# Designing a nanobody against a UspA domain-containing protein

The target is a UspA domain-containing protein from unclassified Candidatus Tectomicrobia.

Target sequence (possibly a single domain of the protein): MFRKILVPLDGSPAAEQILQKLGEIANGDREVHLLRVANASQLPGVDPAELQVNVLREAEEYLAALEARLRAEGLRVESHVRYGHPAEEIIEHIRHWRYDLVAMTTHGRSGVSRLLMGSVTESVIRGATIPVLVVRAAGVQVPEAVPQG

Starting nanobody, numbered sequentially along the chain: QVKLEESGGGSVQTGGSLRLTCAASGRTSSIITMGWFRQAPGKEREFVSGIRWYDGRTGYADSVKGRFTISRDNAKNTVDLQMNSLKPEDTAIYYCAASPGSKLSMKSSKYAYWGQGTQVTVSS

Predicted complex (target, then binder):
Amino acid sequence: MFRKILVPLDGSPAAEQILQKLGEIANGDREVHLLRVANASQLPGVDPAELQVNVLREAEEYLAALEARLRAEGLRVESHVRYGHPAEEIIEHIRHWRYDLVAMTTHGRSGVSRLLMGSVTESVIRGATIPVLVVRAAGVQVPEAVPQG
Amino acid sequence: QVKLEESGGGSVQTGGSLRLTCAASGRTSSIITMGWFRQAPGKEREFVSGIRWYDGRTGYADSVKGRFTISRDNAKNTVDLQMNSLKPEDTAIYYCAASPGSKLSMKSSKYAYWGQGTQVTVSS
Repeated sequence: MFRKILVPLDGSPAAEQILQKLGEIANGDREVHLLRVANASQLPGVDPAELQVNVLREAEEYLAALEARLRAEGLRVESHVRYGHPAEEIIEHIRHWRYDLVAMTTHGRSGVSRLLMGSVTESVIRGATIPVLVVRAAGVQVPEAVPQG
Repeated sequence: QVKLEESGGGSVQTGGSLRLTCAASGRTSSIITMGWFRQAPGKEREFVSGIRWYDGRTGYADSVKGRFTISRDNAKNTVDLQMNSLKPEDTAIYYCAASPGSKLSMKSSKYAYWGQGTQVTVSS
């Protein structure tokens, strides 16, 4: 029985498809914890500290909107924003806090015989010390394979 | 992976002032909130003050508002707690705490990293 469920999100439509399943797996007394790992690439002429503030604020606003929607659907939800490399921060978050399940999507491609695993999802599967539920992302165009690292 | 080191504790008379500093090292890029907790003998650890790195939002326990001021130095990865008008009831071990989460919480259970603590003693 899964009482405390971690749901890492990256703002993509594919990653958000897990939210459609949350009402099926997290109703009642269960807690849903949304996690967004913000990351900023250096930009010429932009103050790195200012960029970090902006991406963290954006991540908070993104999760606040999802929290409001999920709470309106009757879910118990909290959100968490972290900063850094997505897979590393997700694994570190799991290591410090007690969760029963990590629920993530994978990327599916229309017309192919197998699913492609996102690099973050694959890394979490390898590094997580708790069960990982991976849900196939359906009906979403799959971007080109993302370079590892 | 994150180390927190407190400094600046000591003994002072009632009405005096102390400044505590918490220095963060290691994987500090993941720290978003930092704060101070304190624990007096025989009591539970309680929130004192907290600060959020990216927008500087602060929080204070009611018992310290107007007397304590928390500030940050993002370049040095330090947080200071200026404690003025100290009272004997402020006597405690003060702990620095840090969280990779963006929510400023009064609950100690929401903080992932902790320092060893520094003693503050306020004599009458």

Every structure and binding effect described here is a computational prediction, not a measurement.

## The three CDR loops

The first mutant combines S30T in the nanobody's CDR1 with D55E in CDR2, and is predicted to bind about as well as the starting design. Both substitutions add a carbon while preserving the chemistry, a hydroxyl in one case and an acid in the other. Neither design settles into a reliable position on the target, so the starting design remains the parent.

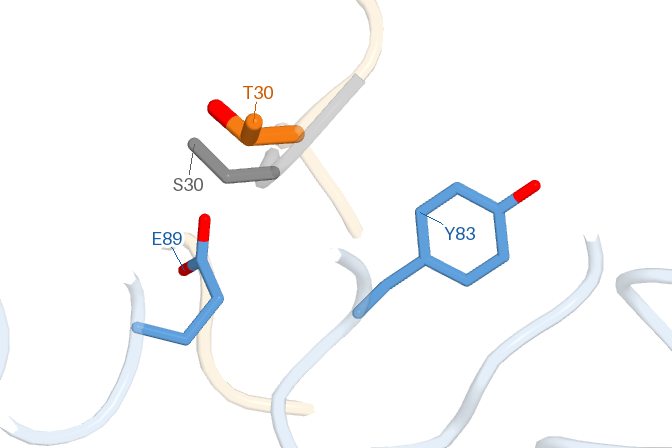
S30T with target residues Y83 and E89; in all close-ups the old side chain is gray, the new one orange and the target's residues blue. Throughout, dashed lines are the polar contacts of just the one model drawn; the text goes by what most predictions agree on, which may be fewer bonds.

Together, the CDR3 substitutions P100D, S109N, Y111L and Y113H are expected to hurt. They remove a rigid proline and two tyrosines and introduce an acid. With the binding mode still uncertain, there are no dependable contacts to explain the decline, and the mutant is dropped.

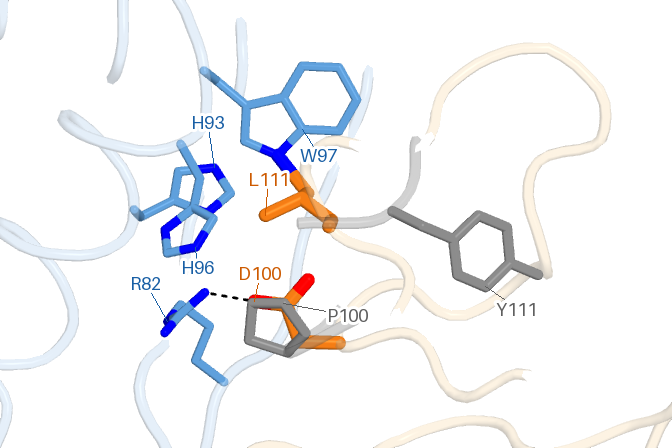
P100D and Y111L with target residues R82, H93, H96 and W97.

With G101L alone, also in CDR3, the nanobody is predicted to bind much more tightly. It now adopts a well-defined position, with the leucine resting against R82 on a target strand and W97 in a target loop. Glycine has no side chain to offer, whereas leucine can cover both the hydrocarbon stem of arginine and the ring of tryptophan. It may also steady CDR3 by limiting backbone flexibility. This mutant becomes the parent.

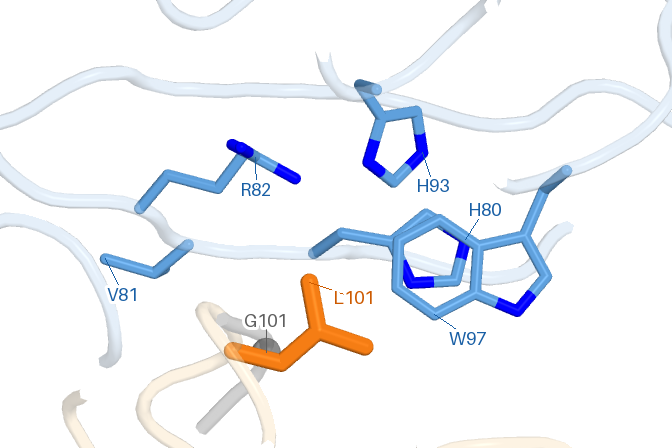
G101L with target residues H80, V81, R82, H93 and W97.

## CDR3 and the target's H96 and W97

A mutant carrying Y54K in CDR2 and L101Y, S109D and Y113R in CDR3 is predicted to bind far more weakly. The nanobody's Y101 reaches the target's H80 and hydrogen-bonds to R82, H93 and W97, while the backbone hydrogen bond from position 109 shifts from target W97 to H96. However, K54 retains only Q52 of the target's helical patch Q52, V53 and L56, and R113 loses target H96. The nanobody's I32, P100 and A112 also give up contacts. Lost packing may outweigh the new hydrogen bonds, and the parent stays.

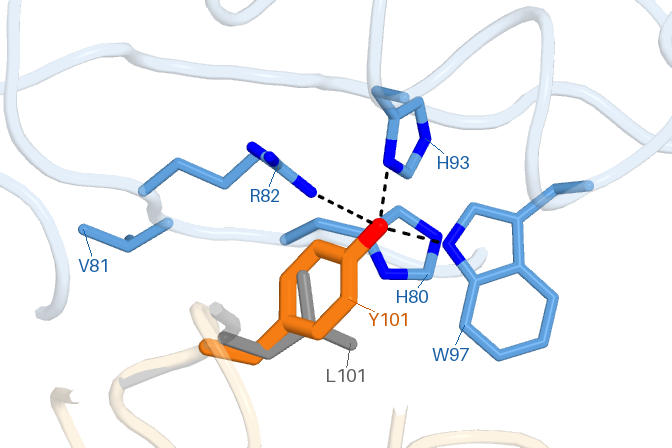
L101Y with target residues H80, V81, R82, H93 and W97.

The single CDR3 substitution A112W is expected to hurt badly. Alanine lies against the target's H96 and W97, and tryptophan extends that reach to R82, E92 and H93. Although the nanobody's K110 now meets target W97, its P100 and S109 lose their contacts with that residue, and its Y113 leaves target H96. The bulky ring probably displaces its neighbors, so a residue can touch more of the target at the whole loop's expense. The parent keeps A112.

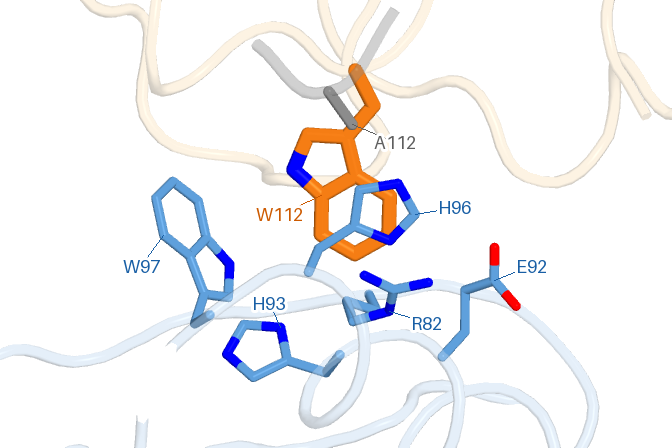
A112W with target residues R82, E92, H93, H96 and W97.

## CDR1, CDR2 and the target surface around L56

Combining I32F in CDR1, Y54I in CDR2, and S102D and S109T in CDR3 gives a mutant predicted to bind much more weakly. Its position on the target becomes uncertain again. In the parent, I32 contacts target R82 and Y83, while S102 hydrogen-bonds to target E60 and pairs backbone to backbone with the strand residue V81. An aspartate here could repel E60, but the other substitutions also alter interface residues, so the cause is unresolved. None is retained.

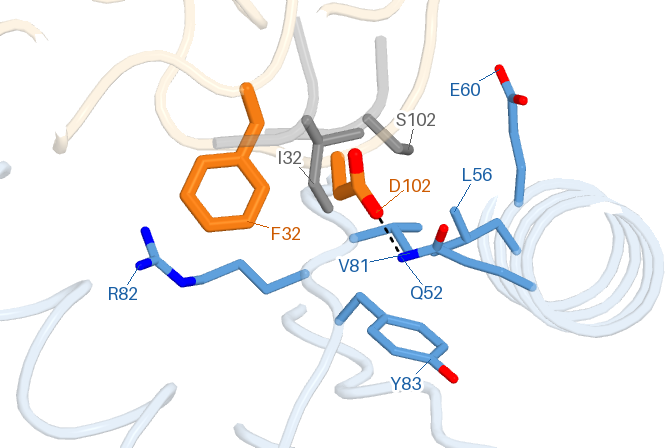
S102D and I32F with target residues Q52, L56, E60, V81, R82 and Y83.

Y54E with L101V is also expected to hurt considerably. The nanobody's E54 keeps target Q52 and V53 but loses L56, and the shorter V101 keeps target R82 but no longer reaches W97. Both changes plausibly give up hydrophobic burial. A new salt bridge from nanobody R27 to target E89 does not rescue the mutant, and the parent is unchanged.

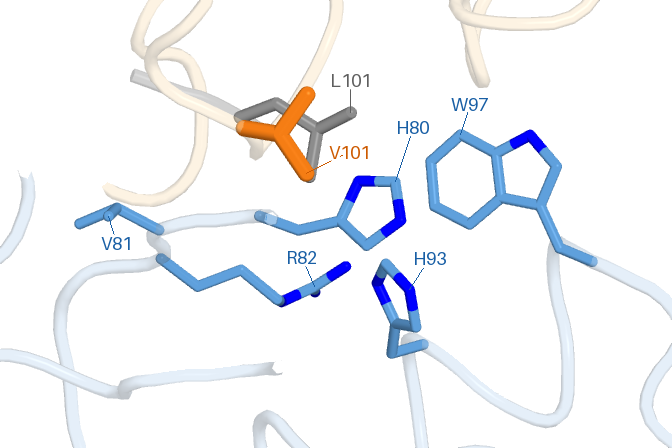
L101V with target residues H80, V81, R82, H93 and W97.

The CDR1 pair R27Y and I32A yields a design predicted to bind far more weakly. The parent's R27 only grazes target E92, and tyrosine finds no lasting partner. Alanine at 32 loses target R82 and Y83, which seems the likelier cost, though the pair is not separated. Nanobody K110 gains a contact with target H80, but the mutant is set aside.

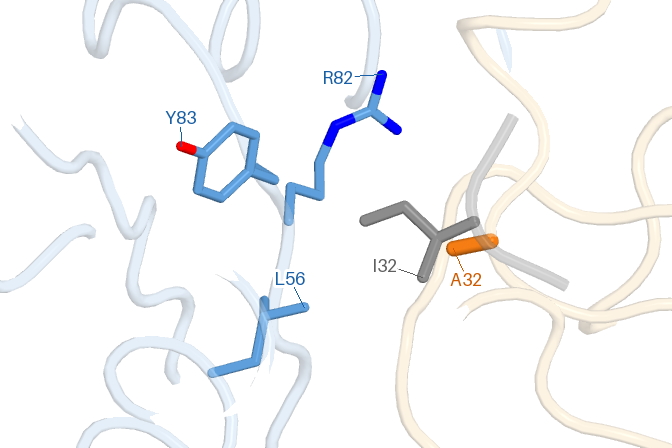
I32A with target residues L56, R82 and Y83.

I32G, Y54N, L101A and A112M, spread over all three loops, are together expected to do substantial harm. The nanobody docks differently: its N54 hydrogen-bonds to target E92 and H96, while M112 moves to the helix bearing target L56, R57 and E60. Its A101 meets target Y83, and G32 only brushes target R82. Shrinking three packing side chains at once may remove what holds the original orientation. The parent stands.

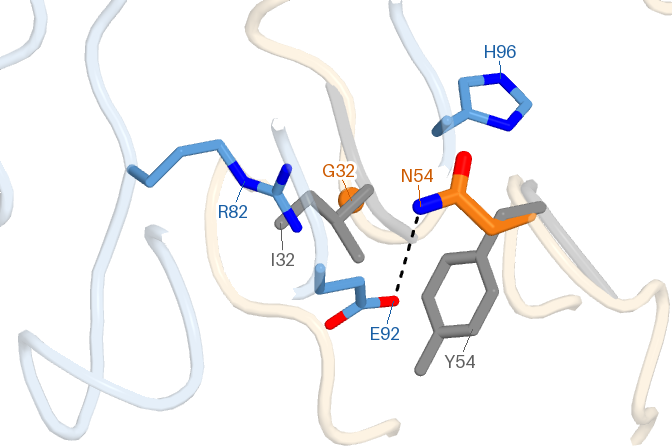
Y54N and I32G with target residues R82, E92 and H96, the old binder laid onto the new pose.

## CDR3 beside the target's R82

With P100F and S109A in CDR3, the nanobody is predicted to bind much more weakly. Proline lies against target R82 and W97, whereas phenylalanine trades W97 for E92. The nanobody's L101 shifts from target R82 to H80, and position 109 loses its backbone hydrogen bond to target W97. Since alanine could make that same bond, the loss suggests that the loop has moved. Nanobody R27 and S30 gain polar contacts with target E89, but neither substitution is kept.

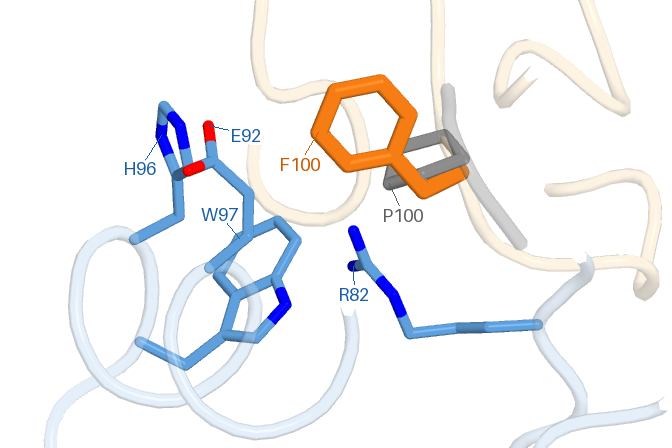
P100F with target residues R82, E92, H96 and W97.

The mutant pairing Y54F with L101F is predicted to bind more weakly. Its F54 preserves the contacts with target Q52, V53 and L56. Its F101 adds target H80 and H93 to R82 and W97, and its R27 forms a salt bridge with target E89. These contacts do not explain the decline, although a flat ring may fit less comfortably at 101 than leucine does. The parent is retained.

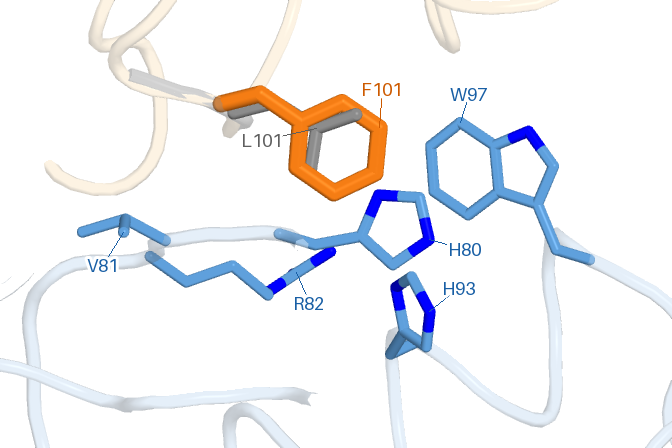
L101F with target residues H80, V81, R82, H93 and W97.

Introducing the basic residues of Y54R and P100K is expected to hurt. The nanobody's R54 hydrogen-bonds to target Q52 but abandons V53 and L56, the latter now touched by nanobody I32. K100 forms salt bridges with target E89 and E92, yet sits near the like charge of R82. Target W97 loses both its contact with position 100 and its hydrogen bond to nanobody S109. The salt bridges apparently cannot repay these costs, and the mutant is discarded.

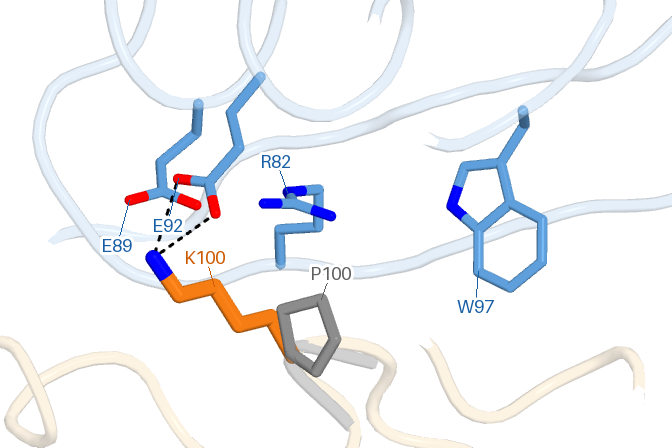
P100K with target residues R82, E89, E92 and W97.

## The flanks of the interface

Y54F combined with A112L is predicted to bind more tightly. The nanobody's F54 stays on target V53 and L56 without contacting Q52, suggesting that the tyrosine hydroxyl is dispensable. L112 keeps target H96 and W97, although nanobody Y113 loses H96. Leucine may bury more surface than alanine without the disruption caused by tryptophan, but neither substitution is tested alone. Both enter the new parent.

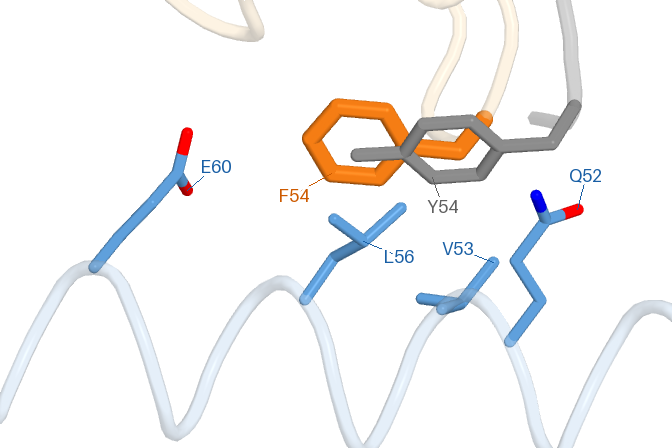
Y54F with target residues Q52, V53, L56 and E60.

The set R27F, L101F, S102D and L112Q is expected to hurt severely. F27, like the arginine it replaces, has no stable partner. F101 exchanges target R82 and W97 for H80 and H93, and Q112 keeps target H96 but loses W97. D102 still hydrogen-bonds to the backbone of target V81, but places its negative charge near E60. The nanobody also loses its S109 hydrogen bond to target W97 and its K110 salt bridge to target E78. New contacts from its S29 to target Q52 and its K110 to W97 appear insufficient, and the parent stays.

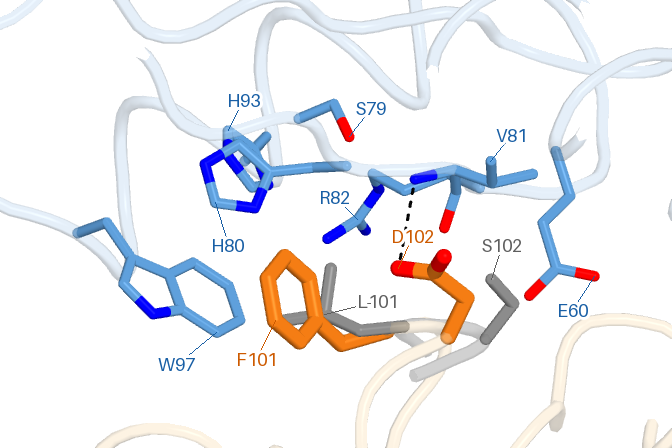
L101F and S102D with target residues E60, S79, H80, V81, R82, H93 and W97.

Together, S29G, S30N and I32L in CDR1 and S108E in CDR3 are expected to help. N30 hydrogen-bonds to target E89, where serine had no steady contact. The parent's I32 now touches only target Y83, whereas leucine, branching farther from the backbone, also reaches L56 and R82. Nanobody K103 gains a hydrogen bond to target S79. Positions 29 and 108 have no steady target contact before or after, so 30 and 32 are the likelier contributors, though neither is isolated. All four substitutions are carried forward.

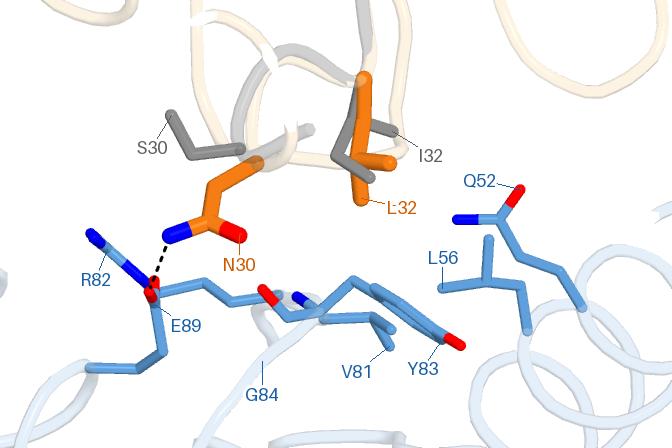
I32L and S30N with target residues Q52, L56, V81, R82, Y83, G84 and E89.

## What the target wants from a binder

The best design carries S29G, S30N, I32L, Y54F, G101L, S108E and A112L. It has a confidently modelled interface and is predicted to bind far more tightly than the starting nanobody.

Final sequence: QVKLEESGGGSVQTGGSLRLTCAASGRTGNILTMGWFRQAPGKEREFVSGIRWFDGRTGYADSVKGRFTISRDNAKNTVDLQMNSLKPEDTAIYYCAASPLSKLSMKESKYLYWGQGTQVTVSS

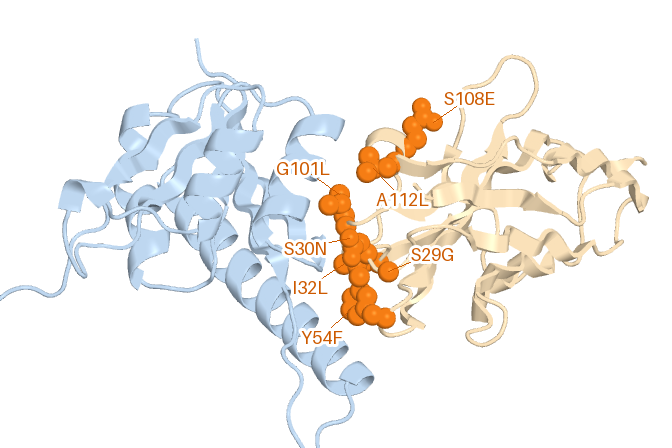
The whole final complex, with the target pale blue, the binder pale orange and the side chains that differ from the start as orange spheres.

The predictions favor medium-sized nonpolar side chains around the target's R82, H96 and W97. Leucine at nanobody position 101 has the clearest support, accompanied by proline at 100 and leucine at 112. On the other flank, they favor leucine at 32 against target L56, R82 and Y83, and an aromatic ring at 54 over target V53 and L56.

Polar contacts surround this packing. The nanobody's S102 pairs with the backbone of target V81 and hydrogen-bonds to E60, while its N30 bonds to target E89 and its S109 backbone to target W97. Nanobody R52, D55, K103 and K110 form salt bridges with target E60, R57, E67 and E78, respectively, although R52 also lies near the like-charged R57. None of these bridges is tested in isolation.

The predictions disfavor tryptophan at nanobody position 112. With less certainty, because the substitutions come in groups, they also disfavor tiny residues at 32, charges at 54, replacing P100, smaller or aromatic residues at 101, and an acid at 102. Extra hydrogen bonds and salt bridges are not expected to compensate for disturbed packing around the target's L56, R82 and W97.